The target is thymidylate synthase from the TACK group: MTRTKSIFLWFSVGGLGLRDLRILALIHGWYGKRIVKNIEKRAPDWSVKAAKLPSGLPPILDDTEEYVEGVLKQVDGEAVDLLLFLSEEASTAQLLPDLAEALGAEAVIAPADDYGWLPRGLERQLAEELRSLGVYAVFPRPFCSLSGGEHPAVREFCRRFGAPKLKIRLSGGVVEEVEVVRGAPCGSTHYMAEKLRGVKAEEAPHLAGLYTQLYPCLATHTHDPAIKSSCGTIHISGELAMKAVEKALKEAQTP

The starting binder is a nanobody, numbered sequentially along its chain: EVQLVESGGGLVQPGGSLRLSCAASGFDLGSYWMSWVRQAPGKGLEWIGRIGRFGLSDYNPSLKSLVTISRDNSKNTLYLQMNSLRAEDTATYYCARNKGPYGSYDLDVMDYWGQGTTVTVSS

Modelled complex:
């Protein structure tokens, strides 16, 4: 029996209007831990869980099955809507297509705040493999440059996390309140927003950029050499924060 | 030849339980995501849930507390356990094989369907 295309469309598992977004973060390194902590703090109504990716994978892995099973043992036996691939080691990318299939994920966000986490050749290979499985995937560089996507799970994620989006209230030309509508997944937008209170409106865009760039150093109590290698993406993050504040100030001054 | 045959339907009283079976032939059921779907009289198709090759499952949120999907790979058979049945659970129940882990955006995500088994919940 042939089913019409419209019937299959309303079967969406991502039925995000019916339940909260179910997220699994696949972590290797410190970057993913910060992301998960911030998401848990800012979106406590979402289901967010984390699983550790294995260390020391060979550069070419012939059989992923035992590693996939090892990750699946860390989850509670339920499929997920969205995977966040938050690995600082490029060799772990070999597991991603099989993990997405095994976990039943319809969408993947695989950011690369550092080029070495996901070199362009590896990204192209992953994009092709995920596409052949019917898994929607985006590869933001950096993560806080993401503003949307065609898949509902990614759109719902970007309602709260991604490219900064702010509302600002002024009092006497001074920033009185900053509301974070959408924040960088690492937490830098919320940090910057707190630091802007009491700042003159004319200085706020520049200071937003500075506070955003300072956040990775101020937020960590331990040195993580992998994070500091995001020098190019740090400039993009600061510029996004500055532009978000400029836009919010313009909107606050328009009746 | 790929075939899916549902069984176990019939008349059941409200509050009762029923286990439906789906016998698969022509392929290894344990290698695929498999789905259950139902259609009440005069209504559209309603997805019930799915189970993947590693045993992970996913359910329609409105039915999650009432149903459990399982399988027995040695018998190449998929199961749907339904509990606390109500009149609104009267429907034809289908099993289907998924082409992959899809649930929402691939219009042809289910490549083979069974003929269905009818469940009637009535006093």
């Amino acid at each position: 029996m042939t089913r019409t295309k419209s019937i299959f469309l309303w079967f969406s598992v991502g039925g995000l209007g019916l339940r909260d977004l179910r997220i699994l973060a696949l972590i290797h390194g410190w970057y993913g831990k910060r992301i998960v902590k911030n998401i848990e703090k800012r979106a406590p109504d979402w289901s967010v869980k984390a699983a550790k990716l294995p260390s020391g994978l060979p550069p070419i892995l012939d059989d992923t099955e035992e590693y996939v099973e090892g990750v699946l043992k860390q989850v509670d036996g339920e499929a997920v809507d969205l995977l966040l691939f938050l690995s600082e080691e490029a060799s772990t990318a070999q597991l991603l297509p099989d993990l997405a299939e095994a976990l039943g994920a319809e969408a993947v966000i695989a950011p690369a705040d550092d080029y070495g986490w996901l070199p362009r050749g590896l990204e192209r290979q992953l994009a092709e493999e995920l596409r052949s499985l019917g898994v929607y995937a985006v590869f933001p560089r950096p993560f806080c440059s993401l503003s949307g996507g065609e898949h509902p799970a990614v759109r719902e994620f970007c309602r709260r996390f991604g490219a900064p989006k702010l509302k600002i209230r002024l009092s006497g030309g001074v920033v009185e309140e900053v509301e974070v509508v959408r924040g960088a997944p690492c937490g830098s937008t919320h940090y910057m927003a707190e630091k802007l209170r009491g700042v003159k409106a004319e200085e706020a865009p520049h200071l937003a950029g500075l506070y955003t760039q300072l956040y990775p150093c101020l937020a960590t109590h331990t040195h993580d050499p992998a994070i500091k290698s995001s020098c190019g993406t740090i400039h993009i993050s600061g510029e996004l924060a500055m532009k978000a504040v400029e836009k919010a100030l313009k909107e606050a001054q328009t009746p | 030849e790929v075939q899916l045959v549902e069984s176990g339907g019939g008349l059941v009283q409200p509050g009762g339980s029923l286990r439906l079976s789906c016998a698969a032939s022509g392929f290894d059921l344990g290698s695929y995501w498999m789905s259950w779907v139902r259609q009440a009289p005069g209504k559209g198709l309603e997805w019930i849930g799915r189970i993947g090759r590693f045993g992970l499952s996913d359910y329609n949120p409105s039915l999650k507390s009432l149903v459990t999907i399982s399988r027995d790979n040695s018998k190449n058979t998929l199961y749907l356990q339904m509990n606390s049945l109500r009149a609104e659970d009267t429907a034809t129940y289908y099993c289907a094989r998924n082409k992959g882990p899809y649930g929402s955006y691939d219009l042809d995500v289910m490549d083979y369907w069974g003929q269905g088994t009818t469940v009637t919940v009535s006093s």

All structures and binding changes here are a model's predictions, not measurements.

What Y102R does to predicted binding, relative to the starting design, is improve it greatly. In CDR3, the tyrosine rests against target G134. Arginine keeps that contact and also reaches target E106, forming a salt bridge that neutral tyrosine cannot make and that probably explains the gain. This design becomes the incumbent, the base for further mutations.

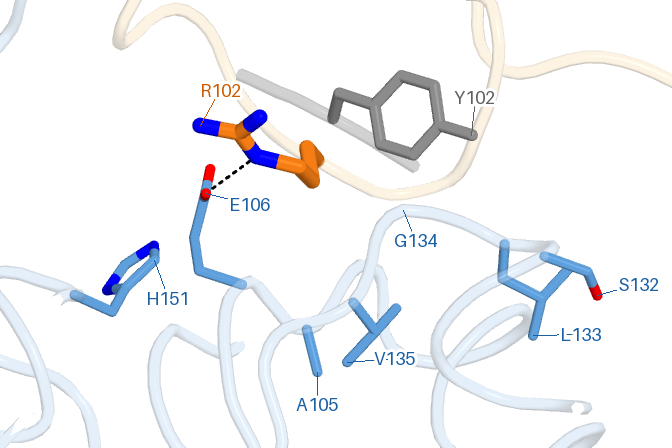
Y102R near target E106 and G134, with the old side chain in gray, the new one in orange and target residues in blue. Each close-up shows one of several predicted models, with close polar atoms joined by dashes; the text counts only contacts that most of the models share.

Under G103K, predicted affinity falls steeply. This CDR3 glycine only grazes target E106, and with lysine the binder cannot be placed reliably. Although the charge complements E106, the position may lack room for a side chain or need glycine's flexible backbone. G103 stays.

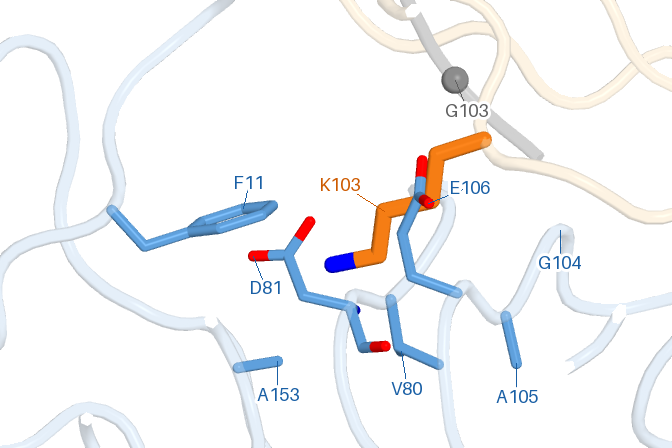
G103K, overlaid on the earlier pose, near target D81, G104 and E106.

For R50E with D58T, both in CDR2, the affinity forecast is a large decline from the incumbent. Binder R50 hydrogen-bonds to the backbone of target G104, while binder D58 forms salt bridges with target R19 and R22. Glutamate might ease the repulsion between R50 and nearby target R22, but it cannot donate that hydrogen bond, and threonine lacks aspartate's charge. No dependable pose emerges, and the pair is dropped.

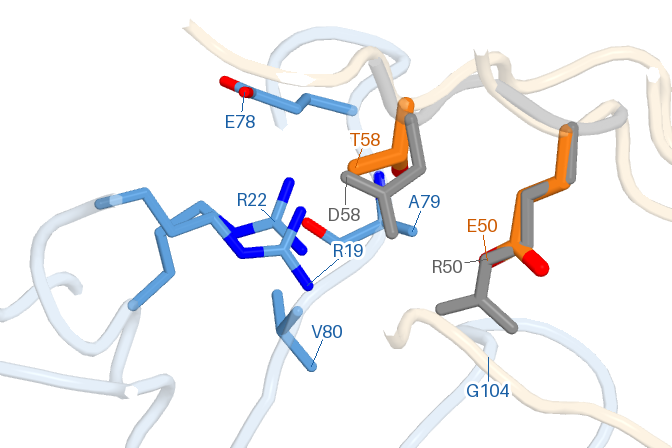
R50E and D58T, overlaid on the earlier pose, near target R19, R22 and G104.

What W33Q with R53K does to modelled binding is weaken it severely. In CDR1, W33 lies against target A79, L103 and G104 and hydrogen-bonds to the backbone of target E101, whose carboxylate pairs with R53 of CDR2. Lysine keeps the charge, whereas glutamine gives up the broad aromatic face, but the placement is uncertain and either mutation could be responsible. Neither is kept.

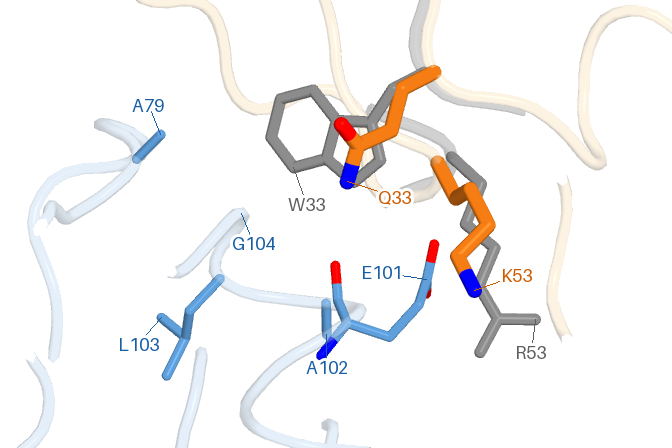
W33Q and R53K, overlaid on the earlier pose, near target A79, E101 and L103.

Under L56D with D106T, expected affinity drops sharply. In CDR2, L56 nestles among target L72, G77, E78 and L103, while D106 of CDR3 has no lasting partner. Aspartate beside those leucines and an acidic residue is a plausible mismatch, though the model offers no trustworthy complex to show it. The incumbent stands.

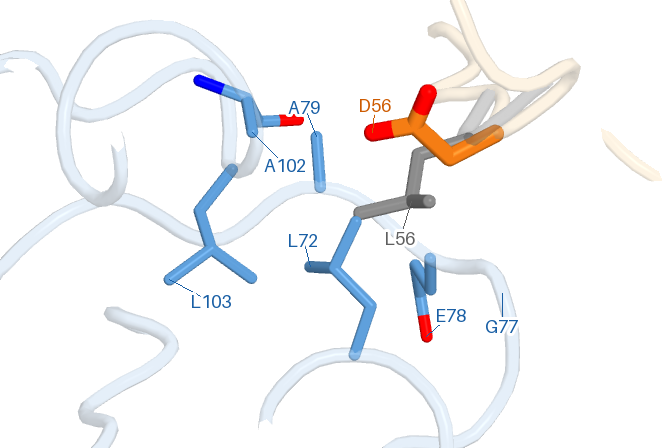
L56D, overlaid on the earlier pose, near target L72, E78 and L103.

For L56I with Y105G, the affinity prediction is an improvement over the incumbent. Isoleucine keeps target G77 and E78, trading L72 and L103 for A79. In CDR3, the tyrosine's packing against target F11, E106, H151 and P152 gives way to backbone-to-backbone hydrogen bonds with target F11, S12 and V13. Binder S104 also gains a backbone hydrogen bond to target E106. Glycine may let the main chains approach closely, but the mutations' effects cannot be separated. Both enter the incumbent.

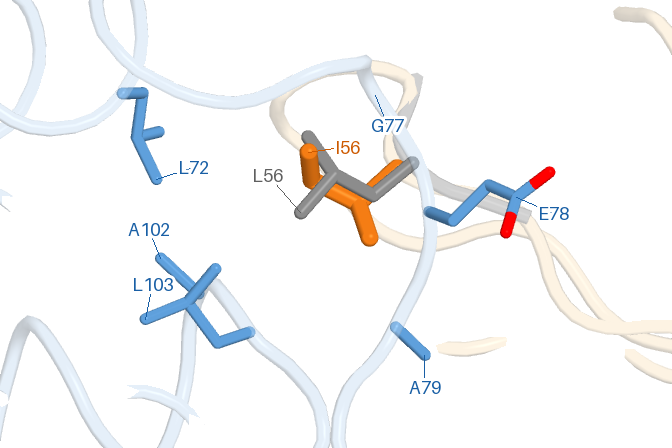
L56I beside target L72, G77, E78, A79 and L103.

What I56Y with S104Y does to computed binding is reduce it drastically. Binder I56 fits against the target loop from G77 to A79, and S104 of CDR3 touches target W10 and hydrogen-bonds to target E106. Tyrosine may be too bulky at either site. The design finds no convincing pose and is set aside.

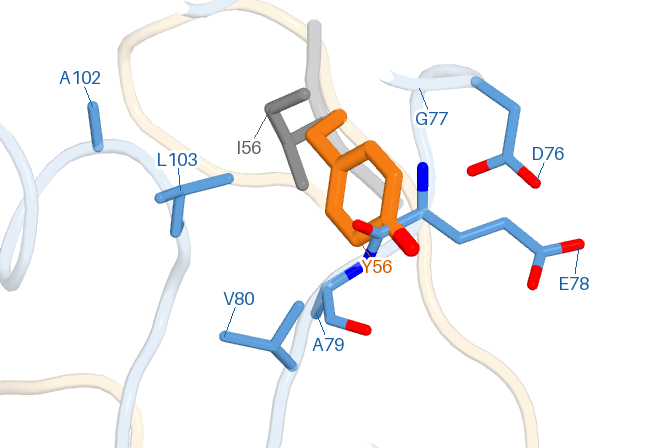
I56Y, overlaid on the earlier pose, near target G77, E78 and A79.

Under P101L, predicted affinity goes down. The CDR3 proline contacts target E101, G104 and L133, of which leucine retains only E101. The binder shifts, bringing its I56 against target L103 but losing other contacts, including the salt bridge from its D58 to target R19. Proline's rigid ring probably helps shape the loop, and it is retained.

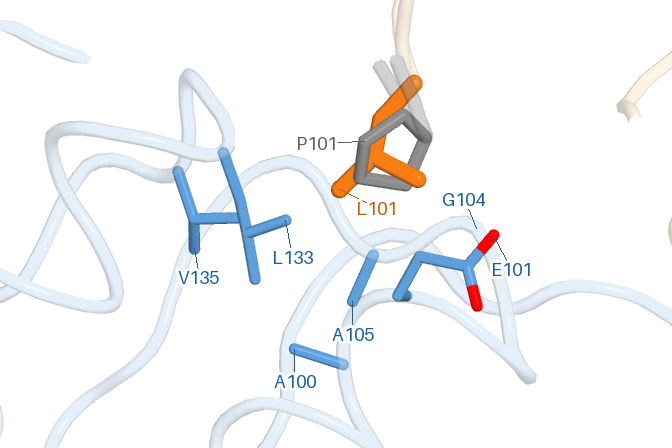
P101L beside target E101, G104 and L133.

For S57A with S104A, computed affinity shows a steep decline from the incumbent. In CDR2, S57 pairs backbone to backbone with target G77 and A79, while binder S104 engages target W10 and E106. Neither alanine holds a contact, the binder moves, and its G105 loses the bond to target F11. Removing the S104 hydroxyl is one plausible cause; alanine could still make the backbone bonds at 57, so their loss may be indirect. Both serines stay.

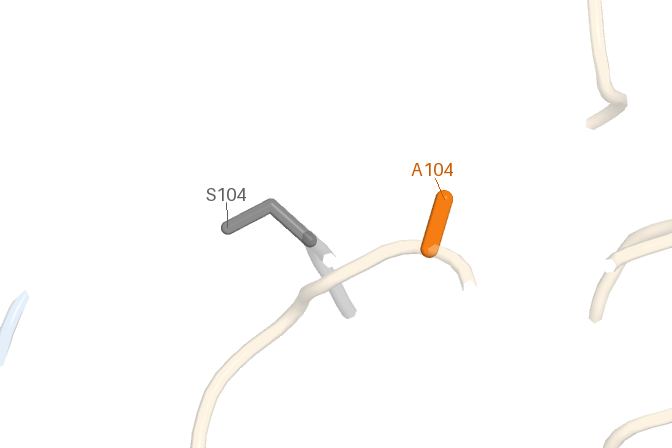
S104A, with the old binder overlaid on the new pose and no target residue close enough to draw.

What R53N with R102H does to expected binding is cut it heavily. Binder R53 forms a salt bridge with target E101, and binder R102 now simply leans on target E106. The shorter, largely neutral replacements presumably suit these acidic partners less well, although their contacts cannot be modelled reliably. The incumbent keeps its arginines.

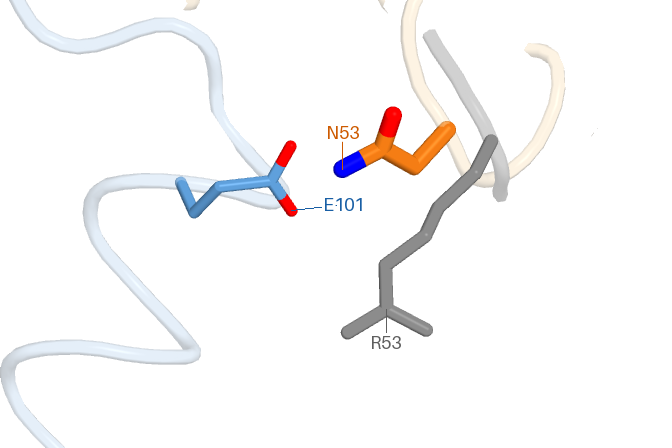
R53N, overlaid on the earlier pose, near target E101.

Under D58Q with L107W, modelled affinity falls far below the incumbent's. Glutamine removes the charge that binder D58 offers target R19 and R22, and tryptophan may crowd the spot where L107 of CDR3 meets target V13. With no settled pose, either explanation remains open. Both mutations are discarded.

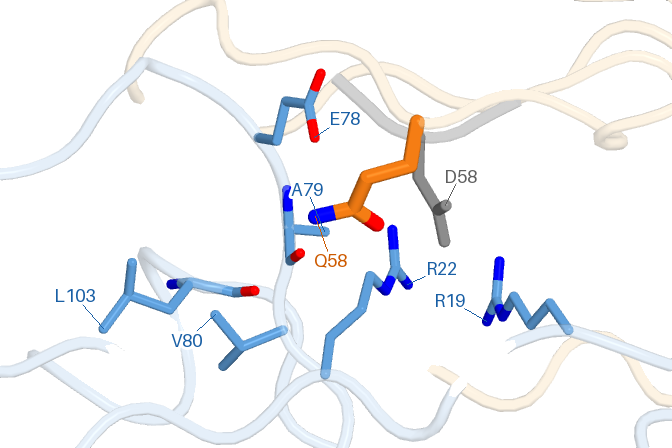
D58Q, overlaid on the earlier pose, near target R19, R22 and A79.

For D106Y, the affinity forecast is a decline from the incumbent. The CDR3 aspartate makes no persistent contact, and tyrosine merely brushes target E106. Yet binder R102 loses its packing on E106 and binder S104 its hydrogen bonds to it, even as binder I56 gains target L103. D106 may therefore support the loop's conformation, and it stays.

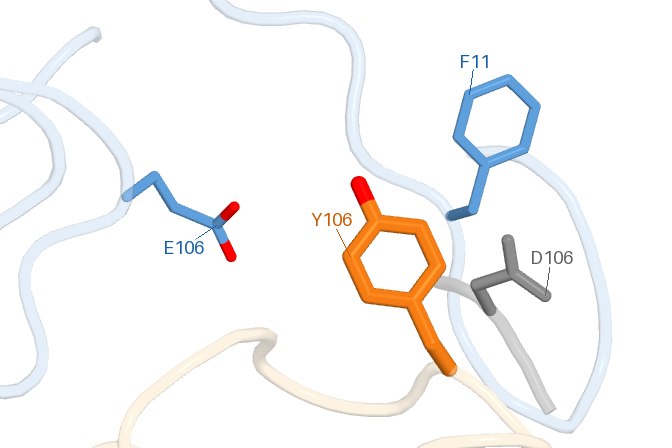
D106Y near target F11 and E106.

What L29F does to predicted binding is essentially nothing. Neither side chain at this CDR1 position engages the target steadily. Binder I56 picks up contacts with target L72 and L103 without evident benefit, so the incumbent is unchanged.

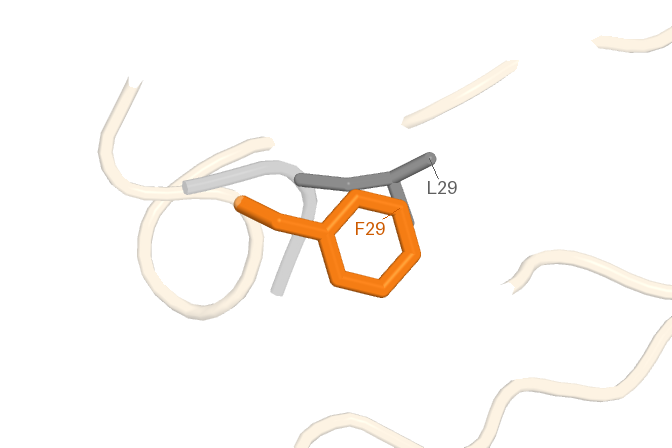
L29F, with no target residue close enough to draw.

Under R53G with G105R, expected affinity plunges. Glycine at 53 forfeits the salt bridge to target E101. Arginine at 105 may obstruct the backbone pairing with target F11, S12 and V13, while bringing positive charge toward target R19 and R22. The complex is too uncertain to distinguish these causes, and neither mutation is adopted.

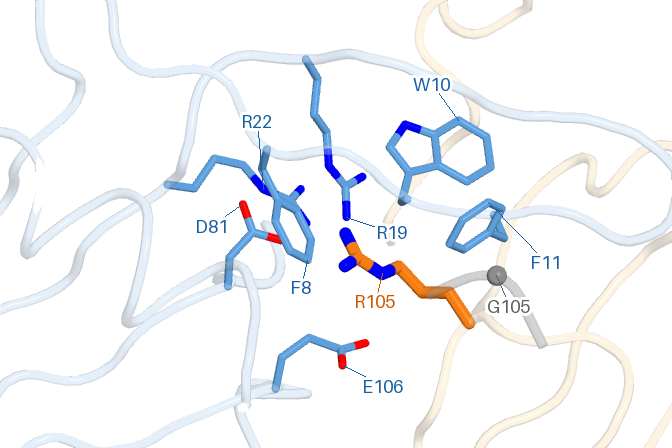
G105R, overlaid on the earlier pose, near target W10, F11, R19 and R22.

The best design of the series carries L56I, Y102R and Y105G and is predicted, in a confident pose, to bind far better than the start: EVQLVESGGGLVQPGGSLRLSCAASGFDLGSYWMSWVRQAPGKGLEWIGRIGRFGISDYNPSLKSLVTISRDNSKNTLYLQMNSLRAEDTATYYCARNKGPRGSGDLDVMDYWGQGTTVTVSS

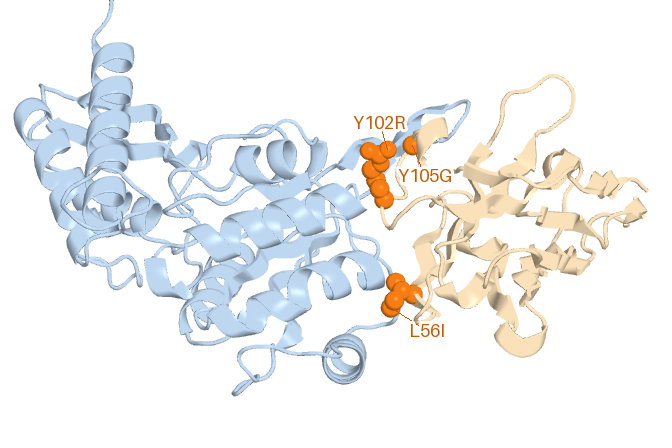
The whole final complex, with the target in pale blue, the binder in pale orange and side chains that differ from the start as orange spheres.

The predictions favor a binder that matches this target's charges locally: arginine at 102 beside target E106, arginine at 53 for target E101, and aspartate at 58 for target R19 and R22. They also favor close backbone pairing through S57 and G105, a small hydroxyl side chain at 104, and P101 and D106 as likely supports for CDR3. Packing comes from the binder's aromatic W33 and aliphatic I56 and L107, while its R50 bonds to the target backbone. Binder F54, against the target helix around V68, and framework W47 and K64 also contribute contacts but are untested.

Among these preferences, only those at 101, 102 and 106 rest on single mutations. The predictions argue against lysine in place of G103 and, less certainly because those mutations come in pairs, against neutralizing the charged partners, placing an acid at 50 or 56, or adding bulk at 56, 104, 105 or 107.